Researcher: The target is the bacterial cell division protein ZapA: MAEETQVVKVSIFGSEYPIRAGLSDEDYIREVAAFVDARMHEIQGAMKPSSTLKVAILAALNIADELLSTQVDRERLLSSHHEKITSLSDRLDDLLSQS

The starting antibody Fv, with its heavy chain (HC) and light chain (LC) each numbered sequentially, is: VH: DVQLQESGPSLVKPSQTLSLTCSVTGDSVSRRRWSWIRKFPGNRLEYMGYVGLLGLTFYNPSLKSRISITRDTSKNQYYLDLNSVTTEDTATYYCANGYRGYWGQGTLVTVSA VL: DIVLTQSPATLSVTPGNSVSLSCRASQSVIRFLHWYQQKSHESPRLLIKYASTRASGIPSRFRGRGRGTRFRLSINSVETEDFGMYFCQQSLYAPYTFGGGTKLEIK

Structure prediction before any mutation:
Amino acid sequence: MAEETQVVKVSIFGSEYPIRAGLSDEDYIREVAAFVDARMHEIQGAMKPSSTLKVAILAALNIADELLSTQVDRERLLSSHHEKITSLSDRLDDLLSQS
Amino acid sequence: DVQLQESGPSLVKPSQTLSLTCSVTGDSVSRRRWSWIRKFPGNRLEYMGYVGLLGLTFYNPSLKSRISITRDTSKNQYYLDLNSVTTEDTATYYCANGYRGYWGQGTLVTVSA
Amino acid sequence: DIVLTQSPATLSVTPGNSVSLSCRASQSVIRFLHWYQQKSHESPRLLIKYASTRASGIPSRFRGRGRGTRFRLSINSVETEDFGMYFCQQSLYAPYTFGGGTKLEIK
């Protein structure tokens, strides 16, 4: 059976976007949209970029940084990443020394 | 292991600029959002602002143009400048990345004639 | 700015009993709500991040719940080391404001 869907209209940085989602996903979709909207407004207040596209790109960079920083912390807590870090550092040094 | 340490004067006169340094070890100051937070007498915490990715800053509107947060990646430090202080700026100042669990020890700054 | 209202302001408890602390936001912060403990003369210590995730090294007697505007921190079987101040903080809308705190004290 095909899963039932609906269109959820969300407001992000002053514009509305229709998002197709499962019937049980409306709250999640609105929360994701609210988070993106909050981060875009934060960029606008901090930097006042000349276009909405620049605001969106900077917000995406901030969100990605927040996500990737959390992931690095979890891996550090789970332990043996010292060996992985050393190996990557050695391989990078080898590549940079090649001419 | 990430450690944060505040340094700077403990006494500042009204109308002067409060300047504090946060020394970061165990992580790069360029990789995270690094914040300043202060605790007033009476246990009220105020989020002052941050410096983060690409040098992007955010300042609490309640501090308006009085606040500046900067960083020096070569020294792995970030800084707070708060201009035109009054006795109402007396507080314990923390450098922090709080919801990642990193807080400095805090430094009490008293603003007094 | 998002106002976080913590209640009660002071909570007296006998060690061994369980307590629940409240934090209410003036508008939804989704799950972007964090809890801190601060003992006298110490820096804040992260207990719970993102409403319900315990920070590293935090005992399982600390549990966070909530979403939207209503959040709770539970401490099962309070130990003497748990007395001190507890603050909530939201990180959805800058400035990332704090609650006024709850003092947990021995009865």
């Amino acid at each position: 059976m095909a899963e039932e869907t609906q269109v959820v209209k969300v407001s992000i940085f002053g514009s509305e976007y229709p998002i197709r989602a499962g019937l049980s996903d409306e709250d999640y979709i609105r929360e994701v949209a609210a988070f993106v909207d909050a981060r875009m407004h934060e960029i606008q207040g901090a930097m006042k970029p000349s276009s909405t596209l620049k605001v969106a790109i900077l917000a995406a960079l901030n969100i990605a940084d927040e996500l990737l920083s959390t992931q690095v912390d979890r891996e550090r807590l789970l332990s043996s990443h010292h060996e992985k870090i050393t190996s990557l550092s050695d391989r990078l040094d080898d590549l940079l020394s090649q001419s | 292991d990430v450690q944060l340490q505040e340094s700077g004067p403990s006494l500042v006169k009204p109308s002067q600029t409060l300047s504090l340094t946060c020394s970061v070890t165990g992580d790069s100051v360029s990789r995270r959002r690094w914040s300043w937070i202060r605790k007033f007498p009476g246990n009220r915490l105020e989020y002052m602002g941050y410096v983060g990715l690409l040098g992007l800053t955010f300042y609490n509107p309640s501090l308006k143009s009085r606040i500046s947060i900067t960083r020096d990646t070569s020294k792995n430090q970030y800084y707070l400048d708060l201009n035109s202080v009054t006795t109402e700026d007396t507080a314990t100042y923390y450098c922090a990345n709080g919801y990642r669990g990193y807080w400095g020890q805090g430094t009490l700054v008293t603003v007094s004639a | 700015d998002i106002v976080l209202t913590q209640s009660p302001a002071t909570l007296s408890v006998t060690p061994g009993n369980s307590v629940s602390l409240s934090c209410r936001a003036s508008q939804s912060v989704i799950r972007f709500l964090h809890w801190y403990q601060q003992k006298s003369h110490e820096s804040p210590r992260l207990l719970i991040k993102y409403a319900s995730t315990r920070a590293s090294g935090i005992p399982s007697r600390f549990r966070g719940r909530g979403r939207g505007t209503r959040f709770r921190l539970s401490i099962n079987s309070v130990e003497t080391e748990d007395f001190g101040m507890y603050f909530c903080q939201q990180s959805l809308y800058a400035p990332y404001t704090f609650g006024g705190g709850t003092k947990l004290e021995i009865k």

Modeller: All the structures and binding outcomes here are computed predictions, not measurements.

Researcher: What does HC Arg33Glu do in CDR-H1?

Modeller: Predicted binding is essentially unchanged. Arg33 forms a salt bridge with ZapA Glu42 but lies near the like-charged Arg39. Glutamate gives up the bridge and sits near Glu42 instead, so neither charge seems an ideal fit for this mixed patch. The parent sequence stays.

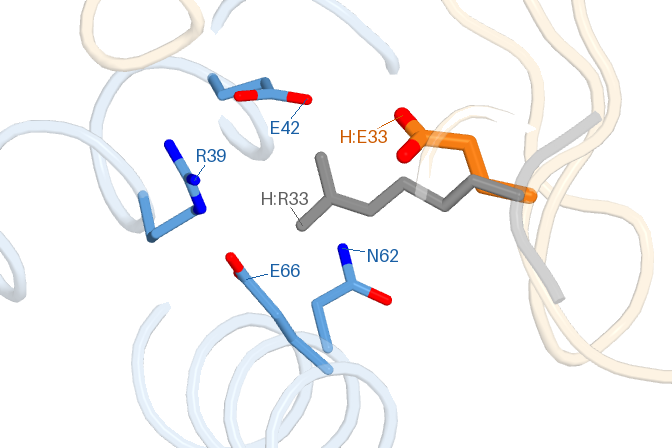
HC Arg33Glu near ZapA Arg39 and Glu42, with the old side chain in gray, the new one in orange and target residues in blue. These views use one predicted model apiece and draw its polar contacts as dashes; some don't hold up in repeat predictions, and the text doesn't count them.

Researcher: How about HC Tyr50Arg/Leu54Lys, both in CDR-H2?

Modeller: Predicted binding is weaker, and the pair is dropped. Tyr50 rests against ZapA Glu42 and hydrogen-bonds to it, while Leu54 only grazes ZapA Leu61. The edited antibody has no reliable placement on the target, so its contacts are unknown, and neither edit can be blamed individually.

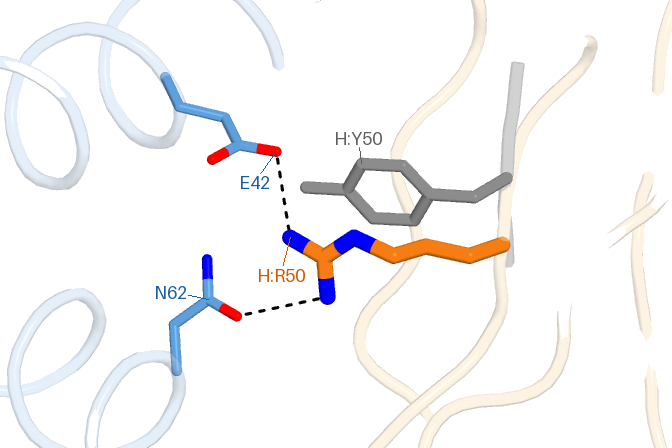
HC Tyr50Arg, with ZapA Glu42 and Asn62.

Researcher: And HC Tyr50Pro?

Modeller: This candidate is predicted to bind more weakly, so Tyr50 stays. Proline has neither the reach nor the hydroxyl of tyrosine, and makes no consistent target contact. The antibody shifts: HC Phe58 moves against ZapA Glu42, and HC Arg32 loses its hydrogen bond to ZapA Ser69. Tyr50 may help set the whole binding position.

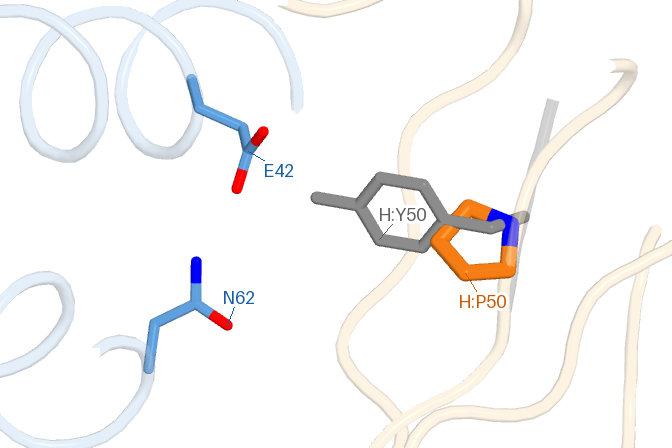
HC Tyr50Pro, with ZapA Glu42 and Asn62.

Researcher: What happens with HC Thr57Ile/Tyr102Ser?

Modeller: Predicted binding is stronger, and this becomes the parent sequence. Position 57 in CDR-H2 brushes ZapA Ala46 before and after. In CDR-H3, serine gives up the faint contact Tyr102 has with ZapA Asp73 and Arg76. Elsewhere, HC Tyr99 settles against ZapA Ser69, HC Arg31 leaves the like-charged Arg76, and HC Arg32 loses its bonds to Ser69 and Asp73. The benefit may be indirect, and it cannot be assigned to either edit alone.

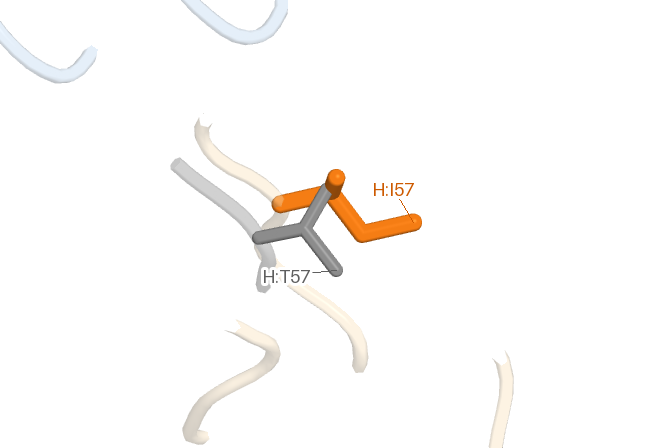
HC Thr57Ile, with no target residue near enough to draw.

Researcher: What does HC Ile57Lys give?

Modeller: Predicted binding is about the same, so the parent sequence keeps Ile57. Lysine skims ZapA Ala46 just as isoleucine does, and HC Arg32 regains its hydrogen bond to ZapA Ser69. This peripheral position apparently tolerates a long, charged side chain.

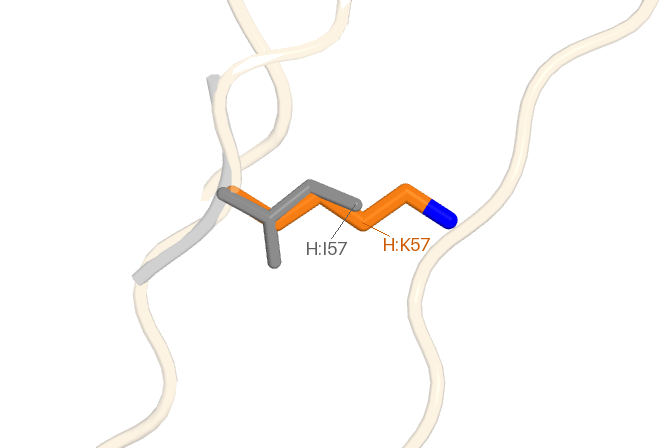
HC Ile57Lys, with no target residue within drawing range.

Researcher: And HC Gly52Leu in CDR-H2?

Modeller: It is predicted to bind more tightly, and Leu52 joins the parent sequence. Glycine makes no lasting target contact, whereas leucine lies against ZapA Glu42. HC Phe58 also meets ZapA Gly45, though HC Leu56 leaves Met47. Leucine probably fills unused space: even a glutamate has a hydrocarbon stem for a nonpolar group to lean on.

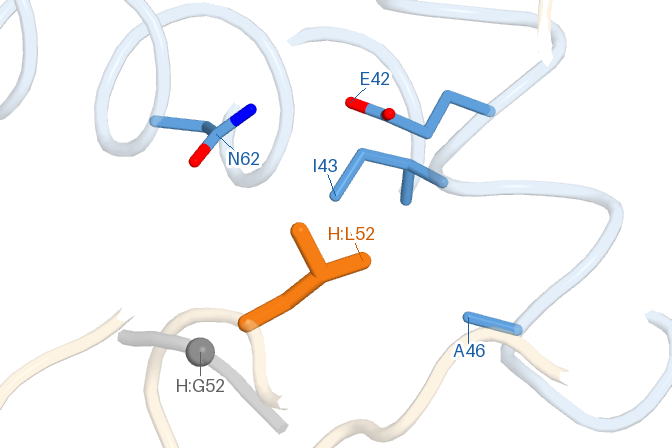
HC Gly52Leu, with ZapA Glu42, Ile43, Ala46 and Asn62.

Researcher: In the same loop, what about HC Leu54Phe?

Modeller: Predicted binding hardly moves, and the edit is not carried forward. Leucine lightly touches ZapA Leu58 and Leu61, while the phenylalanine ring sits firmly against Leu61. That is a sensible hydrophobic match, but a fuller contact need not bring a predicted gain.

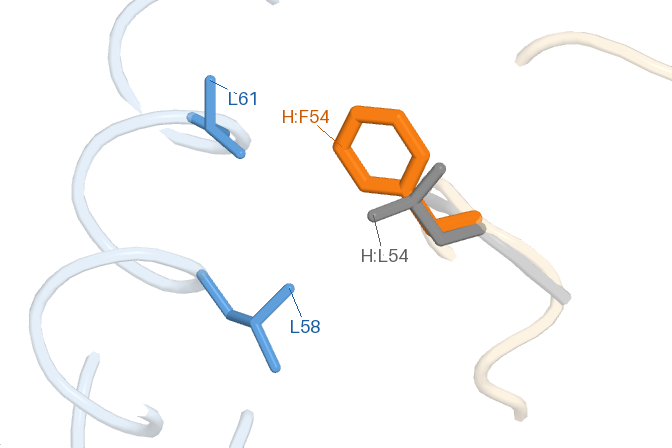
HC Leu54Phe, with ZapA Leu58 and Leu61.

Researcher: How does HC Arg32Gly fare in CDR-H1?

Modeller: Predicted binding is again unchanged, so Arg32 remains. In this parent sequence the arginine has no stable target contact. Glycine makes a backbone hydrogen bond to ZapA Asp65, but HC Leu52 comes away from Glu42 and HC Phe58 from Gly45. The gain and losses may cancel.

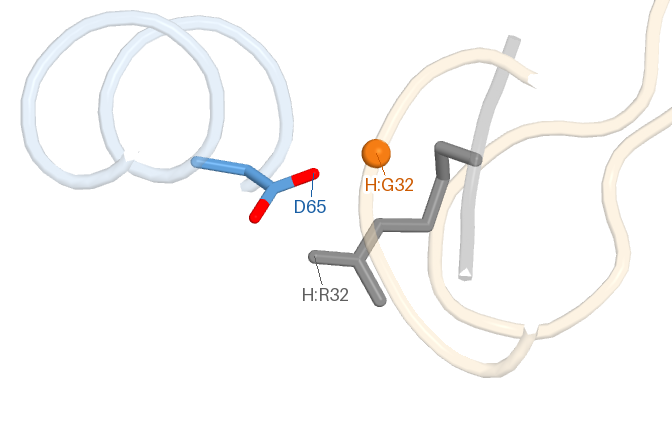
HC Arg32Gly, with ZapA Asp65.

Researcher: What about HC Tyr50Met?

Modeller: By the model, this candidate is less likely to bind, and it is set aside. Methionine only just reaches ZapA Glu42, losing tyrosine's close fit and hydrogen bond, although LC Ile30 gains contact with ZapA Phe35. Together with the proline result, this suggests the site favors a ring that reaches Glu42 and donates a hydrogen bond.

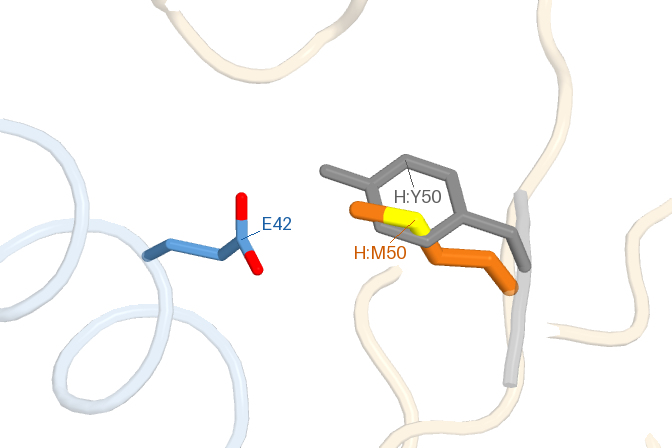
HC Tyr50Met, with ZapA Glu42.

Researcher: And HC Leu56Trp in CDR-H2?

Modeller: Predicted binding is reduced, so Leu56 stays. Leucine nestles against ZapA Ile43 in a helix, whereas tryptophan lies against Met47 in a loop. HC Phe58 gains contact with ZapA Ala46, and LC Ala94 loses Glu42. The bulky ring may fit poorly beside Ile43 and disturb the nearby packing.

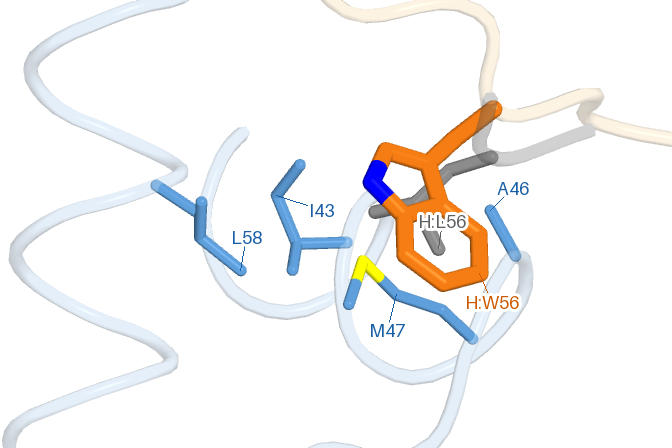
HC Leu56Trp, with ZapA Ile43, Ala46, Met47 and Leu58.

Researcher: What comes of HC Arg31Ser in CDR-H1?

Modeller: Predicted binding is improved, and Ser31 enters the parent sequence. Neither residue contacts the target consistently, so the effect looks indirect. HC Arg32 now lies along ZapA Asp65, framework LC Lys49 forms a salt bridge with Asp73, and LC Tyr50 presses against Glu66. HC Arg33 also moves clear of ZapA Arg39. Removing a spare positive charge may let the antibody settle better along this acidic helix.

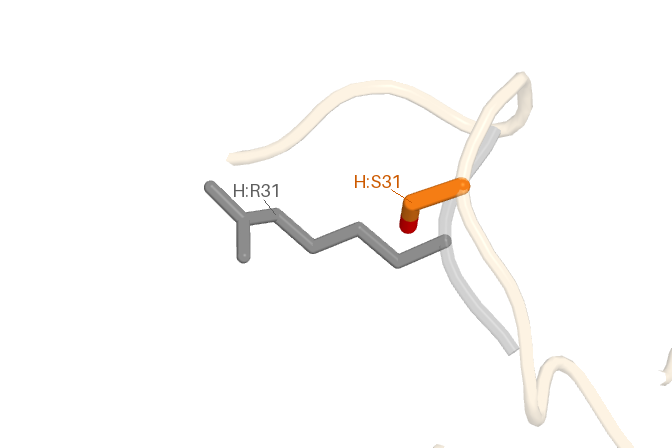
HC Arg31Ser, with no target residue close enough to show.

Researcher: How about HC Tyr99Asp/LC Tyr96Phe, in the two CDR3 loops?

Modeller: Predicted binding is weaker, and both tyrosines stay. HC Tyr99 hydrogen-bonds to ZapA Asp65 and covers Glu66 and Ser69, whereas aspartate puts a negative charge beside Asp65. At LC position 96, phenylalanine lacks the hydroxyl that bonds to ZapA Glu42. Either change could be costly, and a new salt bridge from HC Arg32 to Glu66 evidently does not compensate.

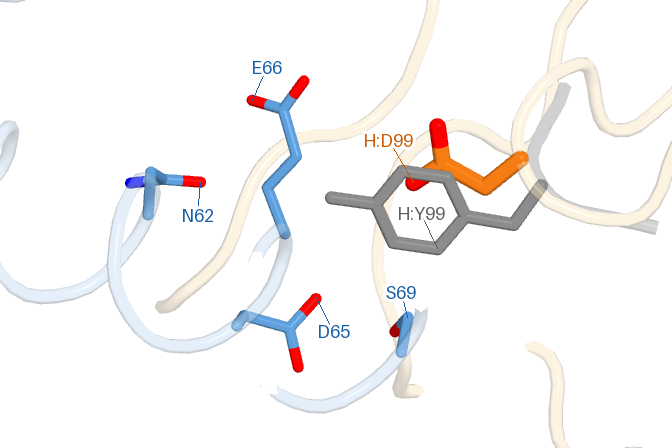
HC Tyr99Asp, with ZapA Asn62, Asp65, Glu66 and Ser69.

Researcher: What does HC Ile57Ser do?

Modeller: It is predicted to bind more weakly, so Ile57 is retained. Both residues merely brush ZapA Ala46, which does not explain the difference. Farther away, HC Arg32 loses its salt bridge and packing with ZapA Asp65, and HC Leu52 loses Glu42. Since lysine is tolerated here, a larger side chain may help support the loop.

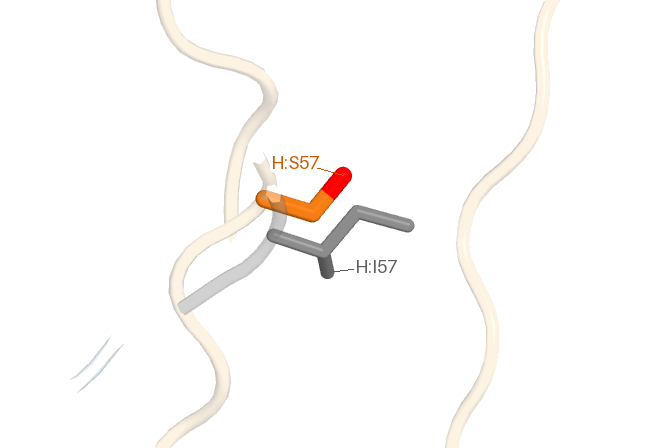
HC Ile57Ser, with no target residue near enough to appear.

Researcher: And HC Leu53Ala in CDR-H2?

Modeller: Predicted binding is much weaker, and the parent sequence stands. Leucine lies against ZapA Leu61 and Asp65, with a backbone hydrogen bond to Asn62. Alanine keeps that bond and touches Asn62 and Asp65, but no longer reaches Leu61, which HC Leu54 takes up. The HC Tyr99 bond to Asp65 and the LC Lys49 bridge to Asp73 also disappear. Leu53 appears to be a hydrophobic anchor that its neighbor cannot replace.

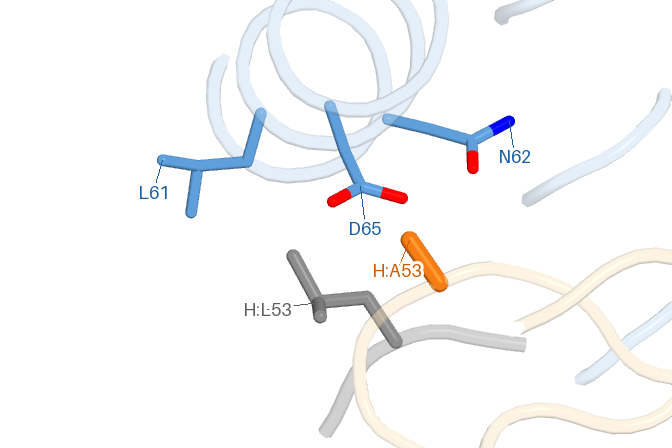
HC Leu53Ala, with ZapA Leu61, Asn62 and Asp65.

Researcher: What about LC Leu92Pro/Ala94Val in CDR-L3?

Modeller: This candidate is far less likely to bind, by the model, and is not kept. Leu92 fits against ZapA Phe35 and Ala38, and its backbone hydrogen-bonds to Arg39. Proline touches Phe35 and Arg39 but loses Ala38 and the hydrogen bond. Valine contacts ZapA Glu42 as alanine does, while HC Arg32 loses its bridge to Asp65. Proline may distort the loop, though crowding by valine could also contribute.

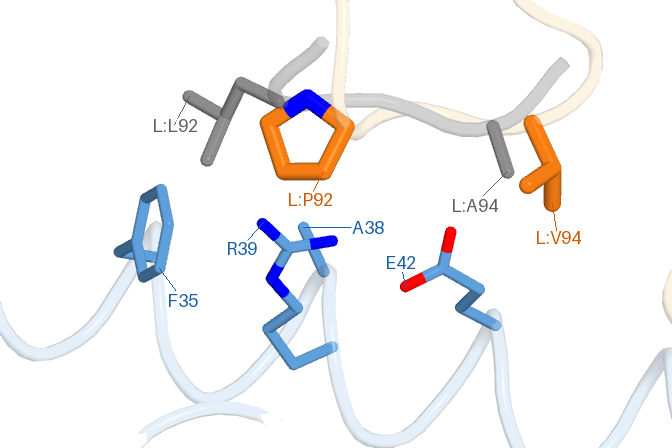
LC Leu92Pro/Ala94Val, with ZapA Phe35, Ala38, Arg39 and Glu42.

Researcher: Which design comes out best overall?

Modeller: The one carrying HC Arg31Ser/Gly52Leu/Thr57Ile/Tyr102Ser. Its predicted binding is much stronger than the starting antibody's, and its interface is modelled with confidence.

Its sequence is: VH: DVQLQESGPSLVKPSQTLSLTCSVTGDSVSSRRWSWIRKFPGNRLEYMGYVLLLGLIFYNPSLKSRISITRDTSKNQYYLDLNSVTTEDTATYYCANGYRGSWGQGTLVTVSA VL: DIVLTQSPATLSVTPGNSVSLSCRASQSVIRFLHWYQQKSHESPRLLIKYASTRASGIPSRFRGRGRGTRFRLSINSVETEDFGMYFCQQSLYAPYTFGGGTKLEIK

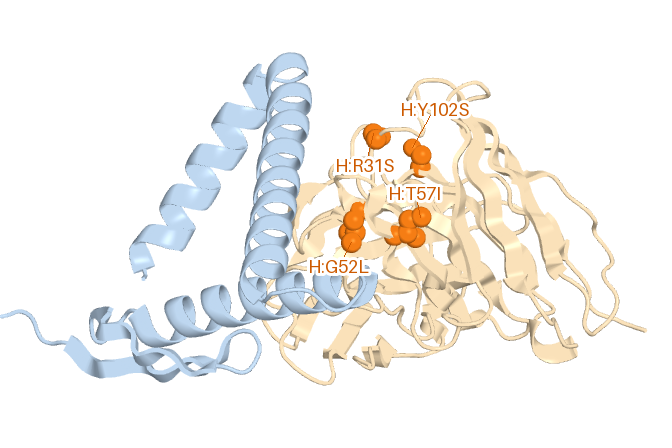
The whole final complex, with ZapA in pale blue, the antibody in pale orange and the side chains that differ from the start as orange spheres.

Researcher: So what does ZapA want from a binder?

Modeller: The predictions favor a close fit to its helical surface. Around ZapA Glu42, they favor a hydrogen-bonding tyrosine at HC 50 and a space-filling leucine at HC 52. They also favor leucine at HC 53 against ZapA Leu61 and at HC 56 against Ile43.

On evidence from paired edits only, they favor keeping HC Tyr99 at ZapA Asp65 and Glu66, LC Tyr96 and Ala94 at Glu42, and LC Leu92 at Phe35, Ala38 and Arg39. Away from the main contacts, they prefer serine to arginine at HC 31, and isoleucine or lysine to serine at HC 57.

They argue against replacing HC Tyr50, shrinking HC Leu53 or putting tryptophan at HC 56, and more tentatively against an acid beside ZapA Asp65 or proline at LC 92.